# Designing a minibinder for a phage antirepressor

The target is the phage antirepressor KilAC domain-containing protein from Staphylococcus aureus.

Target sequence: MDGQRYYTTTEIAKEYELQARQLNKLLINEKVVVKDRCGYRLTTHNRERGLERVFVTTFMRSDGTPDESHSLKWTETGKQFIENLLESKGFEKGV

Starting minibinder: SDVYEEVFRMARKNPDKRNIFVQMVNQHGVPMSEKELDKYLKSPKKAAELKKRLKQYPGIDDLMDHILDLFDNLANQ

All structures and outcomes here are computed predictions, and experiments might show something different.

## Step 1

Q: Evaluate valine in place of the binder's Asn19: better, worse or equivalent?

A: Predicted to be worse, so the starting design remains the incumbent. Asn19, in helix 2, only grazes the target's Met60, and valine makes no lasting contact. Elsewhere, binder Asp16 settles against target Ser62, while binder Asp65 leaves target Ala20. These small shifts do not clearly explain the decline.

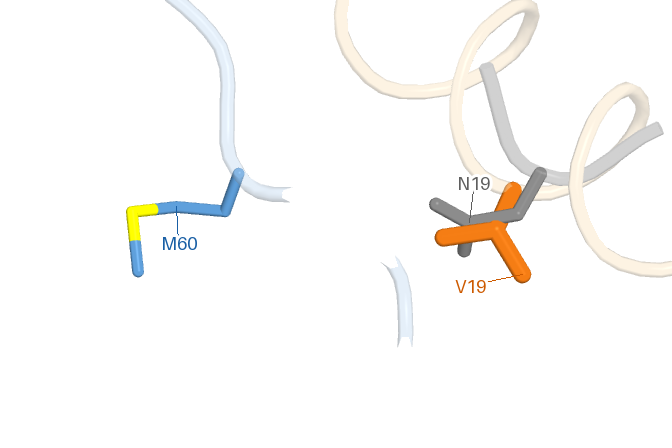
Valine in place of Asn19 near target Met60, with the old side chain gray, the new one orange and the target's residues blue. Dashes in these pictures mark polar contacts in a single prediction; the text counts only contacts that most of the models share.

## Step 2

Q: Can aspartate in place of the binder's Ile20 be regarded as beneficial?

A: No, it is predicted to be highly detrimental. Ile20, in helix 2, rests against the target's Phe59, and with aspartate no reliable binding arrangement emerges. A charged carboxylate is probably a poor substitute for a hydrocarbon fitted to that aromatic ring.

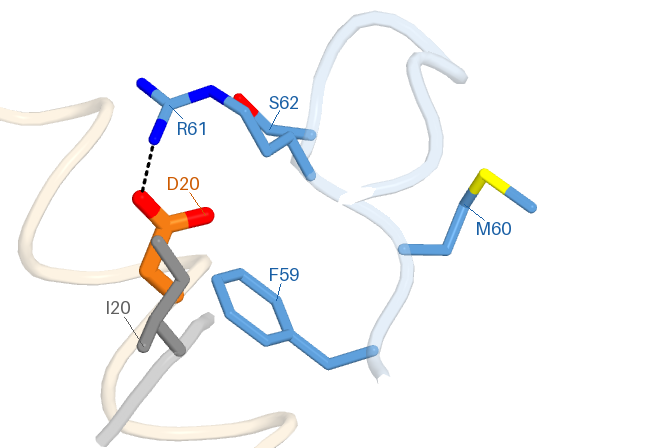
Aspartate in place of Ile20, with target Phe59, Met60, Arg61 and Ser62.

## Step 3

Q: Should I worry about combining valine in place of the binder's Ile20, glutamine in place of Asp62 and histidine in place of Leu68?

A: Yes, binding is predicted to worsen. In the incumbent, these positions meet the target's Phe59, Thr8 and Arg21, respectively. The variant's placement is uncertain, and no single mutation can take the blame.

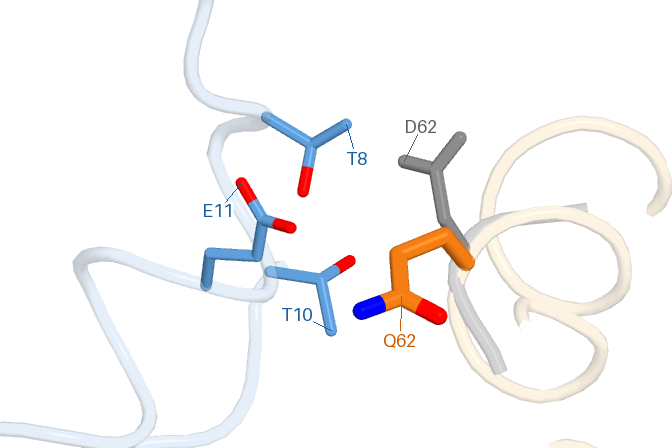
Glutamine in place of Asp62, with target Thr8, Thr10 and Glu11.

## Step 4

Q: Which direction does affinity move with serine in place of the binder's Asp62?

A: Upward, by prediction, and this becomes the incumbent. Both residues nestle against the target's Thr8 from helix 5 and hydrogen-bond to it, so the contacts alone do not explain the gain. Possibly a side chain that is both small and uncharged sits more comfortably near the target's acidic Glu11.

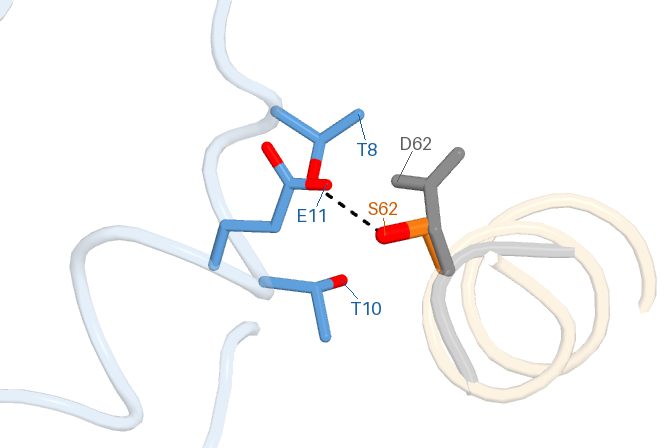
Serine in place of Asp62, with target Thr8, Thr10 and Glu11.

## Step 5

Q: Is leucine in place of the binder's Ile20 better, worse or equivalent?

A: Far worse, as modelled. Leucine still reaches the target's Phe59, but the binder shifts. Its Pro15 and Asp16 gain contacts with target Ser62 and Arg61, respectively, while its Gln23 loses target Met60 and its Met24 loses target Thr57. Hydrophobicity alone seems insufficient: isoleucine's shape may keep helix 2 aligned with the target's strand.

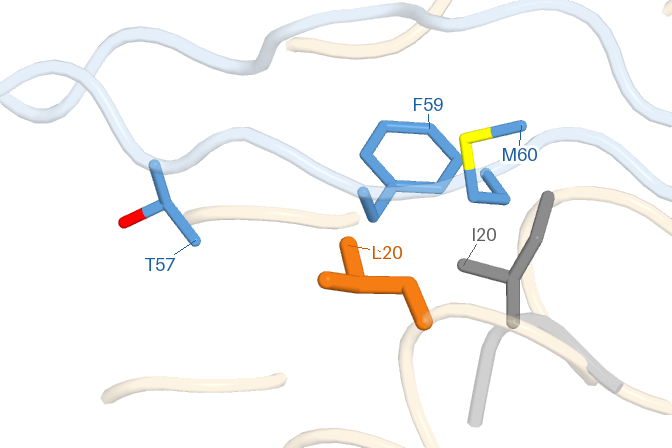
Leucine in place of Ile20, with target Thr57, Phe59 and Met60.

## Step 6

Q: Does threonine in place of the binder's Met24 help it engage the target?

A: No, the prediction is that it does great harm. Met24 extends from helix 2 to lie against the target's Thr57, whereas the threonine variant cannot be positioned with confidence. A short, polar side chain may supply too little nonpolar surface here.

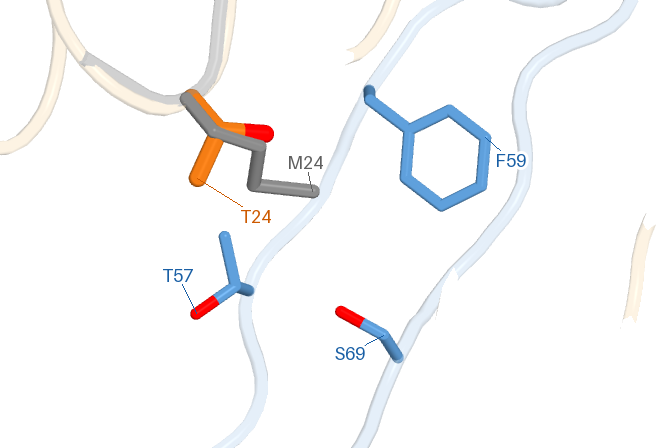
Threonine in place of Met24, overlaid on the earlier design's pose, with target Thr57, Phe59 and Ser69.

## Step 7

Q: Is isoleucine in place of the binder's Asp69 cause for concern?

A: No, it seems to leave predicted binding alone, and the incumbent stays. Asp69, in helix 5, forms a salt bridge with the target's Lys35, while isoleucine leans on the target's Tyr40. Either the nonpolar contact compensates or the salt bridge contributes little.

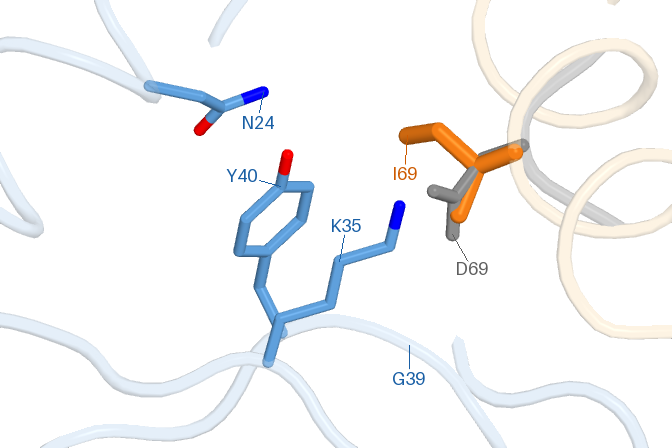
Isoleucine in place of Asp69, with target Asn24, Lys35, Gly39 and Tyr40.

## Step 8

Q: Where does affinity go with histidine in place of the binder's Ser62?

A: Sharply downward, in the prediction. Serine fits against the target's Thr8 and hydrogen-bonds to it, but histidine leaves the complex without a dependable geometry. The ring is probably too bulky for a spot that accommodates the smaller serine and aspartate.

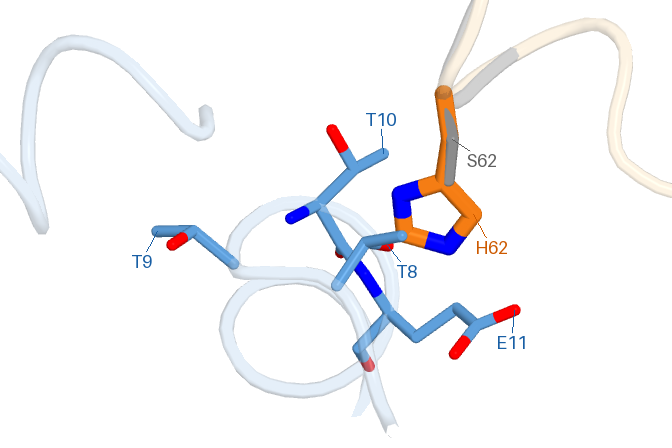
Histidine in place of Ser62, overlaid on the earlier design's pose, with target Thr8, Thr9, Thr10 and Glu11.

## Step 9

Q: Evaluate aspartate in place of the binder's Glu6, with arginine in place of both Gln23 and Asn73: better, worse or equivalent?

A: Predicted to be much worse. In the incumbent, Glu6 of helix 1 forms a salt bridge with target Arg21. Gln23 touches target Phe59 and Met60 and hydrogen-bonds to the latter's backbone, while Asn73 bonds to the backbone of target Arg37. The variant has no trustworthy placement. Added positive charge near target arginines could be unfavorable, but the mutations' effects cannot be separated.

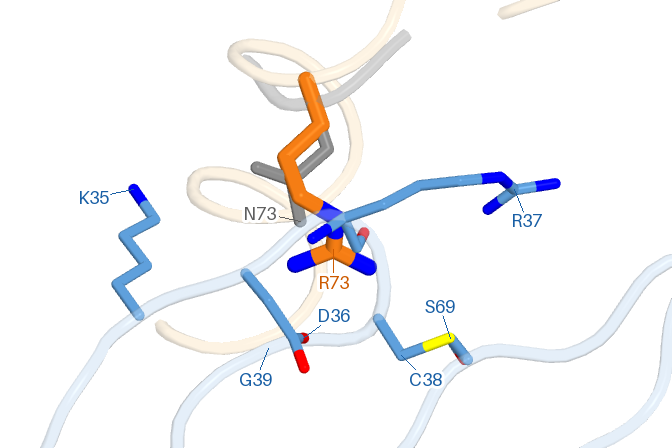
Arginine in place of Asn73, overlaid on the earlier design's pose, with target Lys35 through Gly39 and Ser69.

## Step 10

Q: Can isoleucine in place of the binder's Met24 be counted as beneficial?

A: No, it is computed to be inconsequential and is not kept. Isoleucine only brushes the target's Thr57, where methionine makes fuller contact. Since threonine, also branched near the backbone, fares so badly, nonpolar character probably matters more here than reach.

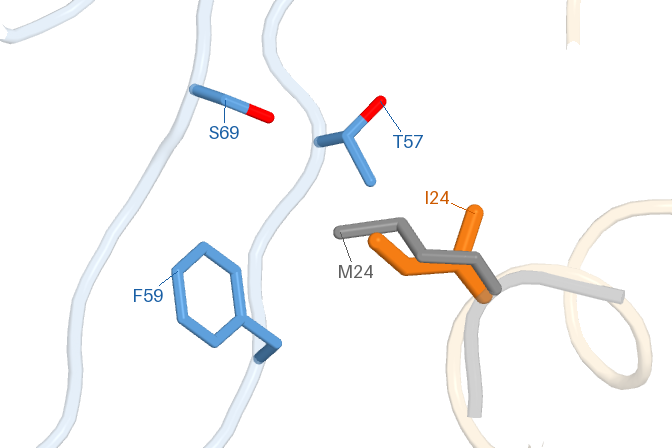
Isoleucine in place of Met24, with target Thr57, Phe59 and Ser69.

## Step 11

Q: Should I be worried about aspartate in place of the binder's Asn73?

A: No, predicted binding hardly changes, and the incumbent stands. This helix 5 position exchanges its hydrogen bond to the target's Arg37 backbone for a salt bridge with target Lys35. Binder Asp69 loses its own bridge to that lysine, so the charge pair appears merely to relocate.

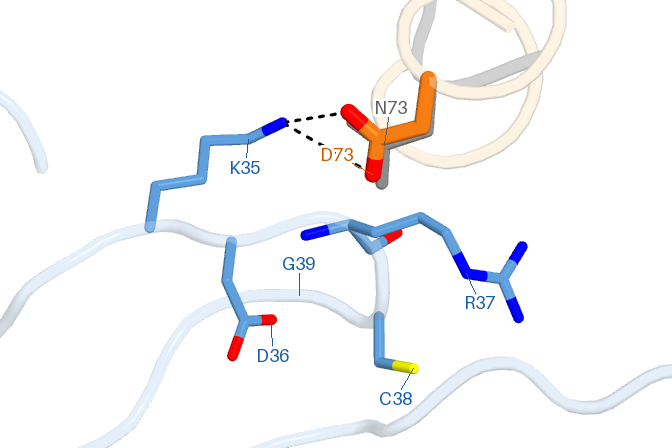
Aspartate in place of Asn73, with target Lys35 through Gly39.

## Step 12

Q: Which way does affinity move with leucine in place of the binder's Phe8, asparagine in place of Asp65 and serine in place of Asn73?

A: Steeply downward, according to the prediction. In the incumbent, Phe8 of helix 1 has no persistent target contact. Asp65 hydrogen-bonds to target Thr10 and touches target Ala20, and Asn73 bonds to the target's Arg37 backbone. How the variant docks is unclear. Weakened hydrogen bonds or a disturbed binder fold could contribute, but neither is isolated.

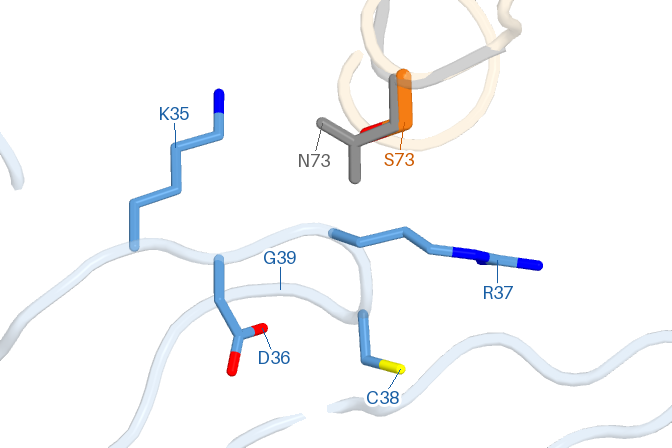
Serine in place of Asn73, overlaid on the earlier design's pose, with target Lys35 through Gly39.

## Step 13

Q: Does glutamate in place of the binder's Asp16 make a better, worse or equivalent binder?

A: A better one, as modelled, and it takes over as the incumbent. Asp16, in helix 2, touches and hydrogen-bonds to the target's Ser62. Glutamate preserves this, adding a hydrogen bond to that serine's backbone and a salt bridge with target Arg61. Its extra methylene probably brings the same charge within reach of more partners.

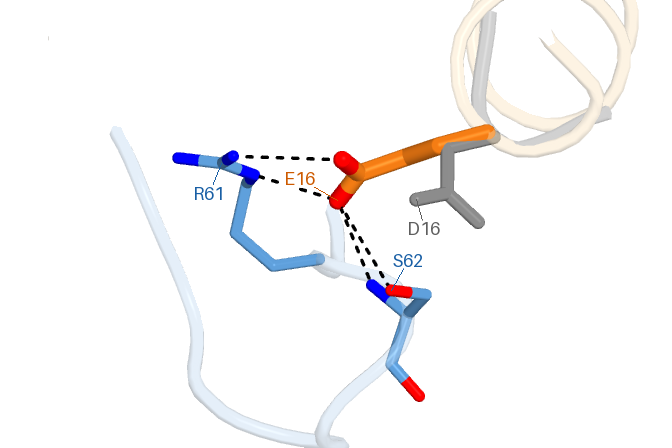
Glutamate in place of Asp16, with target Arg61 and Ser62.

## Step 14

Q: Is it beneficial to combine leucine in place of the binder's Lys17, lysine in place of Ala48 and glutamate in place of Gln77?

A: Yes, a benefit is predicted, and all three pass into the new incumbent. Positions 17 (helix 2) and 48 (helix 4) make no sustained target contact before or after. At the binder's tail, Gln77 hydrogen-bonds to target Arg61, whereas glutamate forms salt bridges with both Arg37 and Arg61, despite approaching the target's like-charged Asp67. Binder Leu74 also gains contact with target Phe59. The charge pairing is a plausible explanation, though credit belongs to the mutations as a group.

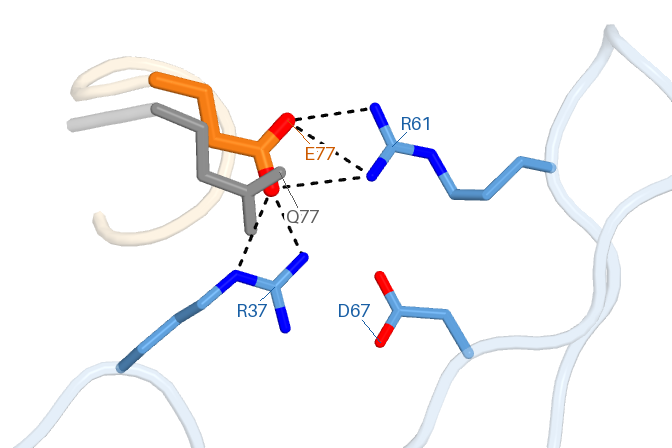
Glutamate in place of Gln77, with target Arg37, Arg61 and Asp67.

## Step 15

Q: Is there reason to worry about glutamine in place of the binder's Asp69?

A: No, binding is expected to stay about level, and the incumbent is retained. Asp69 by now only skims the target's Asn24, Lys35 and Tyr40. Glutamine rests on Tyr40, and binder His66 picks up contact with target His70. As with isoleucine, the result suggests a tolerant position.

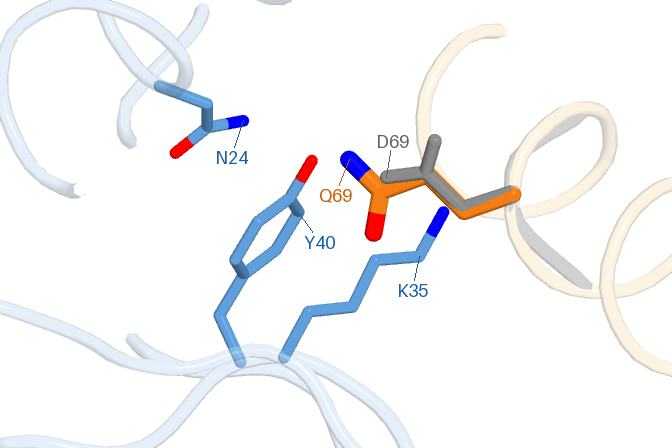
Glutamine in place of Asp69, with target Asn24, Lys35 and Tyr40.

## Step 16

Q: In which direction does arginine in place of the binder's His66 take affinity?

A: Far downward, by prediction. His66, in helix 5, hydrogen-bonds to target Ser69 and sits against both it and Ser71. Arginine makes only glancing contact with target Phe55, Thr57 and Ser71. Binder Asn73 gains a hydrogen bond to the target's Cys38 backbone, but binder Gln23 loses target Phe59, and binder Asp61 loses its salt bridge with target Lys14. The long, charged side chain apparently cannot reproduce histidine's compact fit.

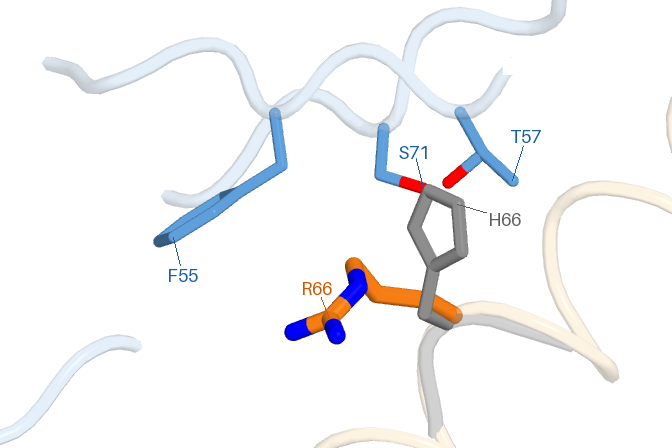
Arginine in place of His66, with the old binder overlaid on the new pose, beside target Phe55, Thr57 and Ser71.

## What this target wants

The best design is the incumbent from step 14, carrying Glu16, Leu17, Lys48, Ser62 and Glu77. It is predicted to bind far better than the start, with a confidently modelled interface.

Final sequence: SDVYEEVFRMARKNPELRNIFVQMVNQHGVPMSEKELDKYLKSPKKAKELKKRLKQYPGIDSLMDHILDLFDNLANE

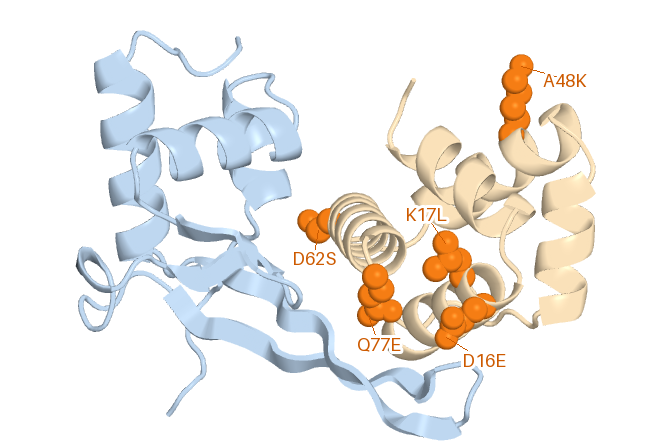
The whole final complex, with the target pale blue, the binder pale orange and side chains that differ from the start as orange spheres.

Binder helices 2 and 5 carry most of the interface. In helix 2, the predictions favor isoleucine at 20 against target Phe59, methionine or isoleucine at 24 near target Thr57, and glutamate at 16 reaching target Arg61 and Ser62. In helix 5, they favor a small, neutral serine at 62 beside target Thr8 and histidine at 66 against target Ser69 and Ser71. Position 69 tolerates varied chemistry, and 73 accepts asparagine or aspartate. Glutamate at 77 appears to suit the target's arginines, though it is tested only alongside other mutations.

The binder's Gln23 and Gln27 hydrogen-bond to the target's backbone, Leu70 and Leu74 cover target Phe59, and Glu6, Asp61 and Asp65 pair with target Arg21, Lys14 and Thr10, respectively. None of these is tested alone.

The predictions argue against valine at 19, aspartate or even leucine at 20, threonine at 24, bulky histidine at 62 and arginine at 66.